Designing a nanobody against a bacterial glutaredoxin family protein

Target, a bacterial glutaredoxin family protein: MTSILKPKVYMKSTCPFCFKFLLFLSEAGLLEQFEIISADGNDDAEMDKYREFLQEETGQAASFPTVEIAPGEYLADSDVLIDYFAAKHEIDKTSLQTLAYYLQGPFKAQISLFKENRALKEQLGS

Starting nanobody, numbered sequentially rather than by an antibody scheme: QVQLVESGGGLVQPGRSLRLSCAASGYSFSLKYAAWYRQAPGKQRELVASIFGGDPPFYADSVKGRFTISRDNGKNTVYLQMNSLKPEDTAVYYCNVNGLNYWGQGTQVTVSS

The predicted pose of the binder on its target:
Amino acid sequence: MTSILKPKVYMKSTCPFCFKFLLFLSEAGLLEQFEIISADGNDDAEMDKYREFLQEETGQAASFPTVEIAPGEYLADSDVLIDYFAAKHEIDKTSLQTLAYYLQGPFKAQISLFKENRALKEQLGS
Amino acid sequence: QVQLVESGGGLVQPGRSLRLSCAASGYSFSLKYAAWYRQAPGKQRELVASIFGGDPPFYADSVKGRFTISRDNGKNTVYLQMNSLKPEDTAVYYCNVNGLNYWGQGTQVTVSS
């Protein structure tokens, strides 16, 4: 097994998908097994630095959250990450009530507002 | 850059078998994470099977014992062998590599009597 002792999680501080994964880790009791590297989403220079680093390491446009799950091996997408670590650690995702509450309420509301805002801006920018 | 092409889906009767393929370009499957997901109409996408490095493959409980994930590094291809198919397996099947925003177009599997 080629696992890392303390996998690094690359996060963007303003990203609700990053919080989704962070909340999963915390509620599943896995958080202390990770090194959290949270880039300030309001700092363009810091974000550019991490985007360039991840693009170089993965060969693809950066995505957040992203985890180095083994030396040089990266896994991204909050749903994929949750599925992967839940399977690896035998976590019953249906038992995670705080995560479920977030996903069905505040997360949905925030995503809906983002989509509405983007649509309104497109109407105005024609 | 990375392109994924799923194939091998179709319409089959219950109890039959299908083998799905995911061919990649611009990406090597050797010792890396790869997964099969499926999405049935009106449902959320769910993990079916995954493979990473030398670790034993993972399977969802609903497919364990019936489905087998494998890879051929020489062909840069990941497979899903699906045996003893049931109507509940009807879905669009997608492969994913490293969880990045690369999802193929999917391949439809329909199991119907």

All structures here are computed, as is every judgment that a change strengthens, weakens or preserves binding; nothing is measured.

1. What happens when the nanobody takes F to Y at position 52 in CDR2 and Y to H at position 102 in CDR3? Predicted binding is improved, and this mutant becomes the current lead. The starting design has no reliable placement on the target. Now Y52 lies against the target's I69 and Y84 and hydrogen-bonds to its E73, while H102 grazes the target's Q60. The added hydroxyl may help fix the orientation, though either swap could contribute.

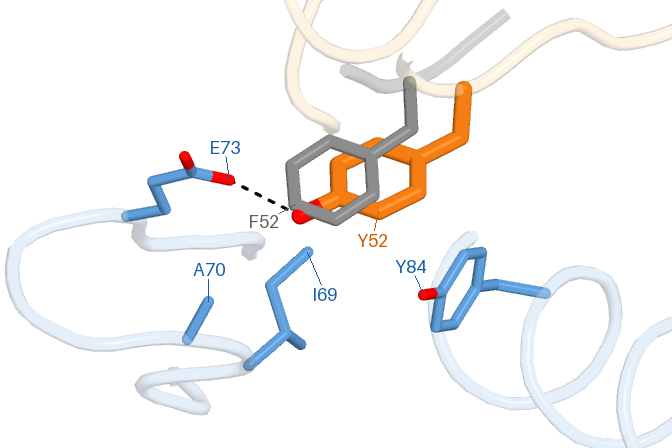
F to Y at position 52 near the target's I69, A70, E73 and Y84, with the old side chain gray, the new one orange and target residues blue. The close-ups each come from a single predicted structure, whose polar contacts are dashed; the discussion ignores those that don't recur across predictions.

2. How do D to E at position 55 in CDR2 and L to D at position 100 in CDR3 fare? They bring a predicted gain and are carried forward. D55 had no lasting contact, but the longer E55 forms a salt bridge with the target's helical K88. D100 rests against the target's Q60, as leucine did. The extra reach plausibly helps, even though the binder's K32 loses its salt bridge to the target's E73.

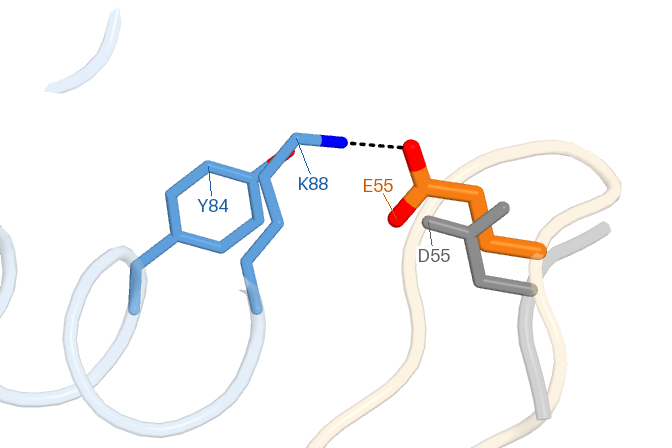
D to E at position 55, with the target's Y84 and K88.

3. What about Y to F at position 27 in CDR1 with F to Y at position 58 in CDR2? This mutant comes out behind in the prediction and is dropped. Position 27 loses a faint contact with the target's Q60, and Y58 sits against the target's A87 just as phenylalanine did. The binder's K32 even regains its salt bridge, so the contacts do not readily explain the loss.

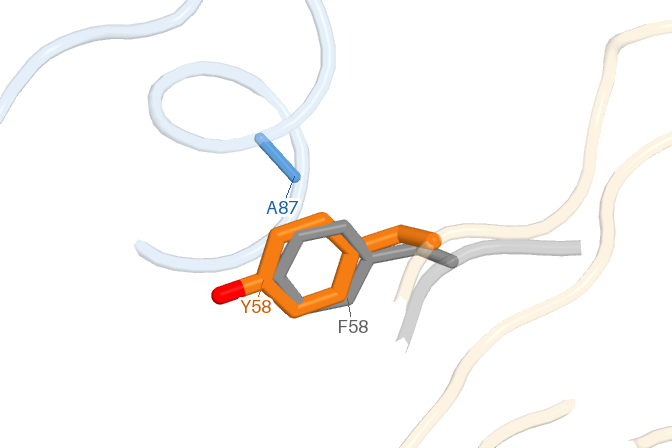
F to Y at position 58, beside the target's A87.

4. Where do Y to K at position 33 in CDR1 and N to I at position 98 in CDR3 take the design? Predicted binding is sharply reduced, and the current lead stands. The mutant cannot be placed reliably. Y33 covered the target's L75, V80 and Y84, a largely hydrophobic patch that probably suits a ring better than a charged lysine. N98 made a backbone-to-backbone hydrogen bond with the target's A76; isoleucine has the same backbone groups but might bend the loop differently.

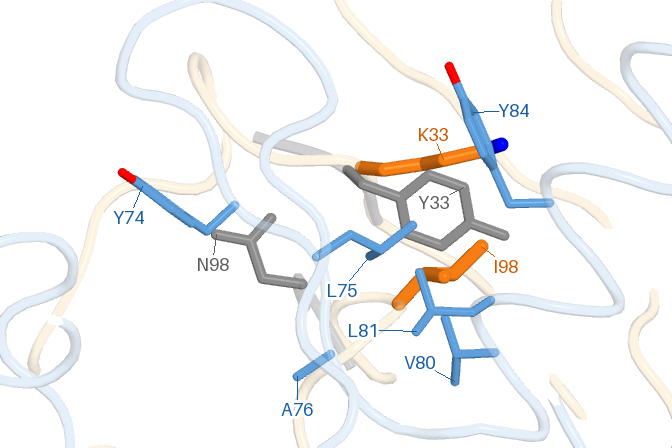
Y to K at position 33 and N to I at position 98, overlaid on the earlier pose with the target's Y74, L75, A76, V80, L81 and Y84.

5. What follows from two CDR1 swaps, S to T at position 28 and K to H at position 32? They are predicted to boost binding, and both stay. Position 28 makes no steady contact either way. K32 had none in the current lead, whereas H32 lies along the target's strand at E73 and Y74 and hydrogen-bonds to the Y74 backbone. That makes histidine the likelier contributor. The binder's E55 also gains a hydrogen bond to the target's Y84.

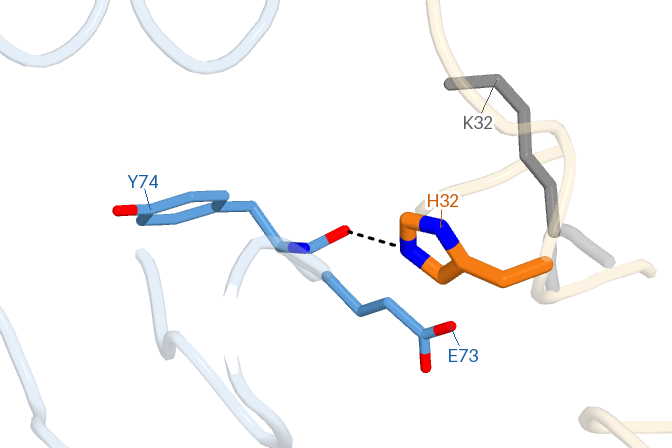
K to H at position 32, with the target's E73 and Y74.

6. How does the design respond to Y to F at position 33 and H to L at position 102? The result is a large predicted loss, so neither is kept. No dependable binding arrangement emerges. Phenylalanine should still suit the target's L75, V80 and Y84, and H102 only brushed the target's Q60, so the old contacts leave the size of this loss unexplained.

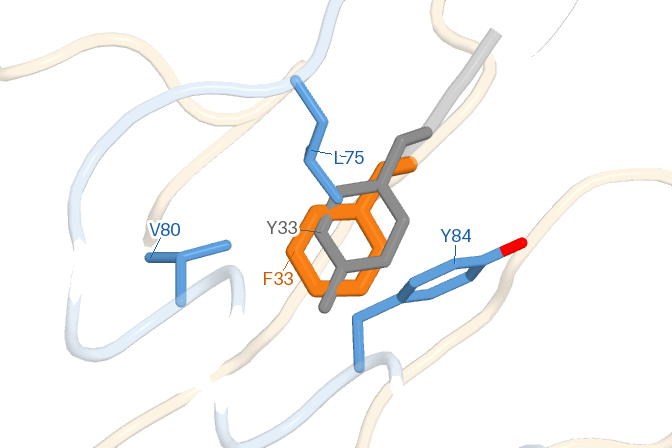
Y to F at position 33, with the target's L75, V80 and Y84.

7. What do Y to F at position 52 and N to S at position 96 in CDR3 do? The mutant falls far behind in the prediction and is set aside. F52 still touches the target's I69, E73 and Y84, but without a hydroxyl it cannot hydrogen-bond to E73. Position 96 skims the target's V80 before and after, while the binder's framework Y37 loses its contact with V80. The missing hydrogen bond is a plausible cause, though it is not tested alone.

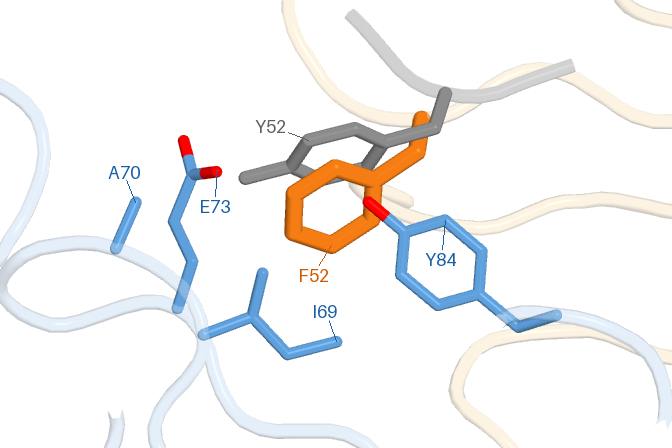
Y to F at position 52, with the target's I69, A70, E73 and Y84.

8. What comes of N to D at position 98 and G to L at position 99, neighbors in CDR3? Predicted binding drops steeply, and the current lead is retained. The model no longer settles on a placement. G99 lay lightly against the target's L75, A76, D77 and V80, where leucine may find no room. D98 might also repel the target's D77, disturbing the backbone bond to A76.

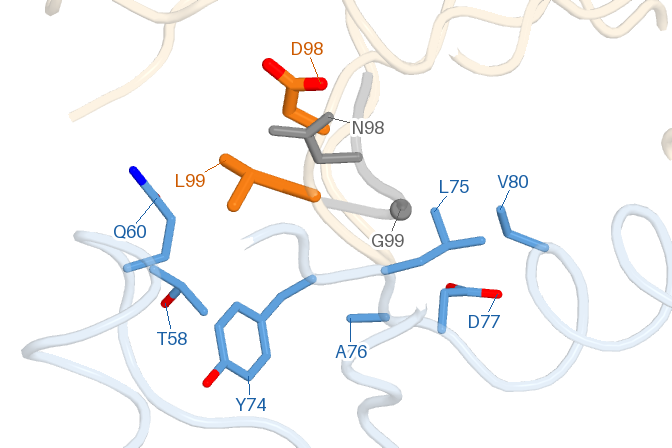
G to L at position 99 and N to D at position 98, overlaid on the earlier pose with the target's T58, Q60, Y74, L75, A76, D77 and V80.

9. How about Y to I at position 52, D to Y at position 100 and N to D at position 101? Together they are predicted to diminish binding greatly, and all are discarded. The complex becomes uncertain. Isoleucine offers neither the ring that met the target's I69 and Y84 nor a hydrogen bond for its E73. The CDR3 swaps may share responsibility, since D100 touched the target's Q60, although N101 had no steady partner.

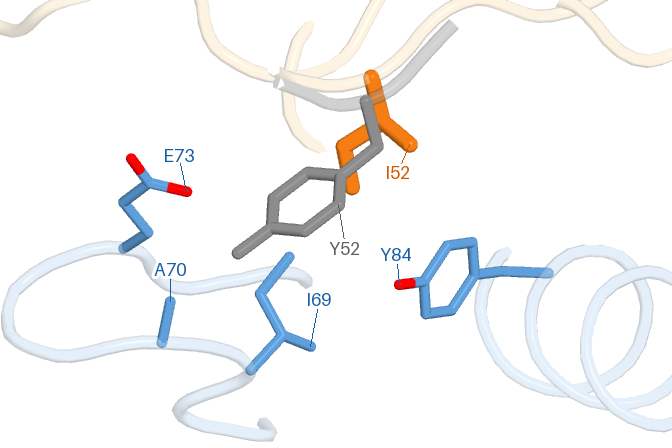
Y to I at position 52, with the target's I69, A70, E73 and Y84.

10. What is the effect of F to V at position 58 and D to S at position 100? This mutant comes out ahead in the prediction and becomes the current lead. V58 keeps the contact with the target's A87, so a large ring seems unnecessary there. S100 touches the target's Q60 more lightly than aspartate did, and the binder's E55 loses its hydrogen bond to the target's Y84. These contacts do not account for the gain.

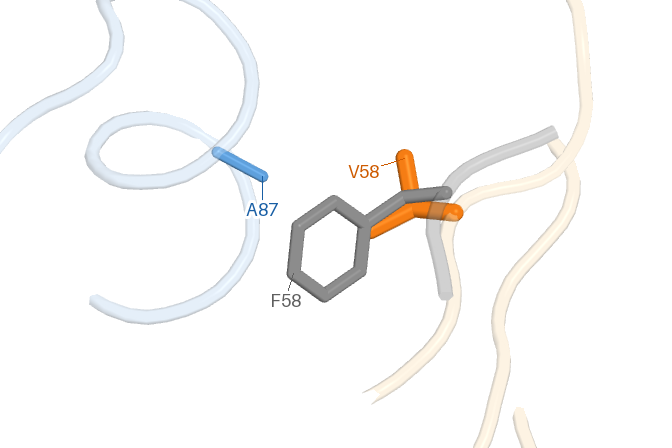
F to V at position 58, beside the target's A87.

11. What if Y to F at position 33 is paired with Y to I at position 52? Predicted binding is heavily reduced, and the current lead keeps both tyrosines. The mutant has no trustworthy placement. Y33 and Y52 both met the target's Y84, and Y52 hydrogen-bonded to its E73. Hydrophobic character alone appears insufficient, though the two effects cannot be separated.

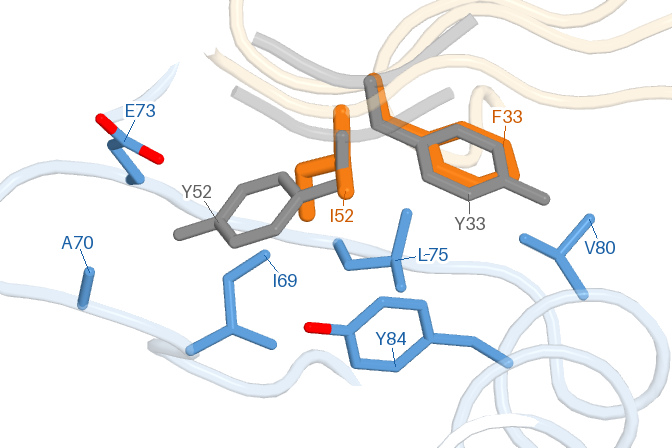
Y to I at position 52 and Y to F at position 33, with the target's I69, A70, E73, L75, V80 and Y84.

12. How do F to T at position 29 in CDR1, G to S at position 54 in CDR2 and N to P at position 101 turn out? Predicted binding is improved, and all three are carried forward. F29 leaned on the target's T58 and G59; T29 stays against T58 and hydrogen-bonds to its backbone. P101 meets the target's loop at Q60 and A61, where asparagine had no lasting contact, and may also stiffen CDR3. Position 54 remains without a steady partner.

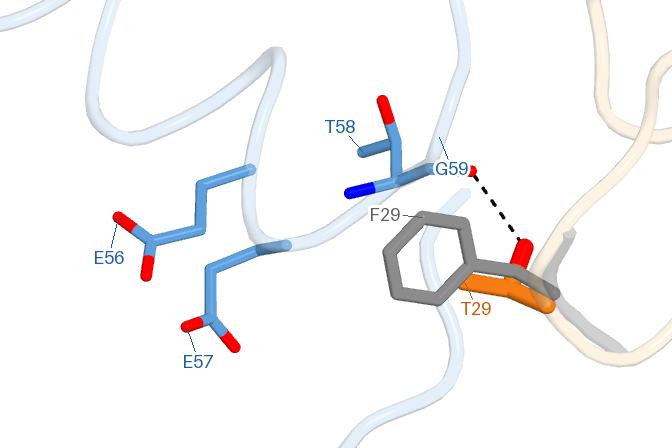
F to T at position 29, with the target's E56, E57, T58 and G59.

13. What results from T to Y at position 28 and G to M at position 99? There is a large predicted loss, and the mutant is rejected. Its position on the target is unresolved. T28 only skimmed the target's G59, while G99 sat close to its Q60, L75, A76, D77 and V80. Even flexible methionine may be too bulky there, although the tyrosine could also interfere.

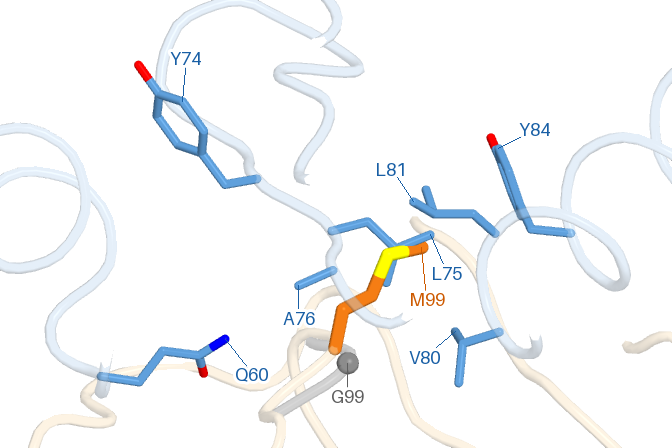
G to M at position 99, overlaid on the earlier pose with the target's Q60, Y74, L75, A76, V80, L81 and Y84.

14. Where do Y to H at position 52 and S to D at position 100 leave the design? Predicted binding is essentially unchanged, so the current lead stays. H52 keeps the contacts with the target's I69 and Y84 and the hydrogen bond to E73, adding one to Y84. D100 sits more closely against the target's Q60, while the binder's V2 loses touch with it. Histidine may substitute because, like tyrosine, it is a ring that can donate a hydrogen bond.

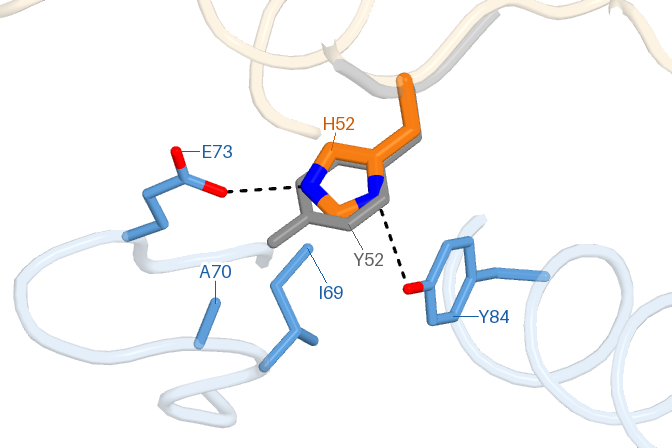
Y to H at position 52, with the target's I69, A70, E73 and Y84.

15. What happens with Y to F at position 52, E to M at position 55 and P to G at position 101? The mutant lands far behind in the prediction and is not adopted. The nanobody shifts, putting F52 against the target's V67, I69, Y74, L75 and Y84 with no hydrogen bond to E73. M55 trades the salt bridge to the target's K88 for contact with I69, and G101 has no steady partner. The binder's V2, T29 and H32 lose interactions too. New hydrogen bonding from its S54 to the target's E73, and contact between its V58 and the target's Y84, apparently cannot compensate.

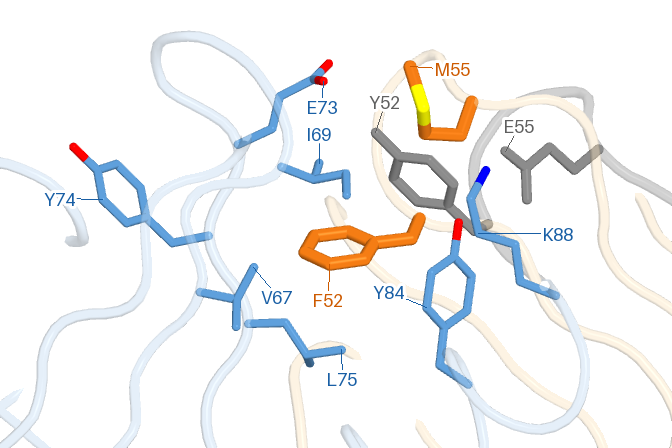
Y to F at position 52 and E to M at position 55, with the target's V67, I69, E73, Y74, L75, Y84 and K88.

16. How do G to L at position 26 in CDR1, T to N at position 29 and G to H at position 99 fare? They are predicted to diminish binding severely, and none is kept. No convincing placement remains. G26 brushed the target's G59, and T29 hydrogen-bonded to its T58 backbone, so either swap could matter. Histidine at position 99, like leucine and methionine, may crowd the target around L75 and A76.

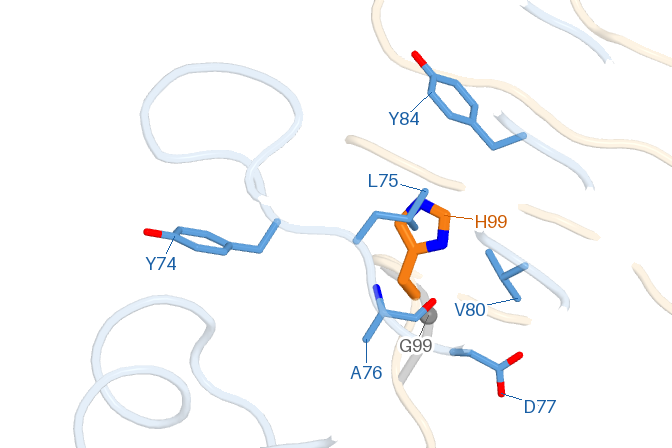
G to H at position 99, overlaid on the earlier pose with the target's Y74, L75, A76, D77, V80 and Y84.

The best design overall is mutant 12, which accumulates the swaps of mutants 1, 2, 5, 10 and 12. It has a confidently modelled interface and far better predicted binding than the start.

Its sequence: QVQLVESGGGLVQPGRSLRLSCAASGYTTSLHYAAWYRQAPGKQRELVASIYGSEPPVYADSVKGRFTISRDNGKNTVYLQMNSLKPEDTAVYYCNVNGSPHWGQGTQVTVSS

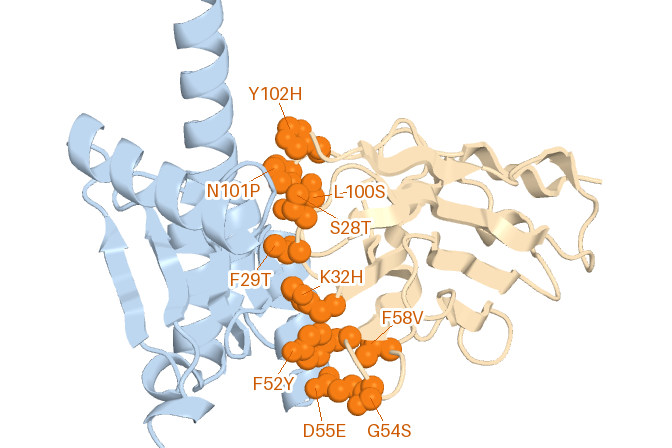
The final complex, with the target pale blue, the binder pale orange and side chains that differ from the start shown as orange spheres.

The predictions favor a binder that covers the target's strand residues and the neighboring helix with rings while satisfying nearby polar groups. Binder Y33 covers the target's L75, V80 and Y84. Position 52 favors a hydrogen-bonding ring, tyrosine or apparently histidine, that meets the target's I69 and Y84 and bonds to E73. Binder H32 and N98 hydrogen-bond to the target's backbone at Y74 and A76, with a compact glycine at position 99.

Around this center, the predictions favor glutamate at position 55 to reach the target's K88, a small hydroxyl-bearing T29 for its T58 backbone, and a modest hydrophobic V58 against its A87. Binder V2, P101 and H102 meet the target's loop at Q60 and A61. Framework Y37 touches the target's V80 and hydrogen-bonds to D83, which binder L47 also contacts.

The changes to avoid, as predicted, are adding bulk at position 99, putting a purely hydrophobic residue at 52, and replacing Y33 or N98. Every mutant carries several swaps, so these preferences are inferences from recurring patterns.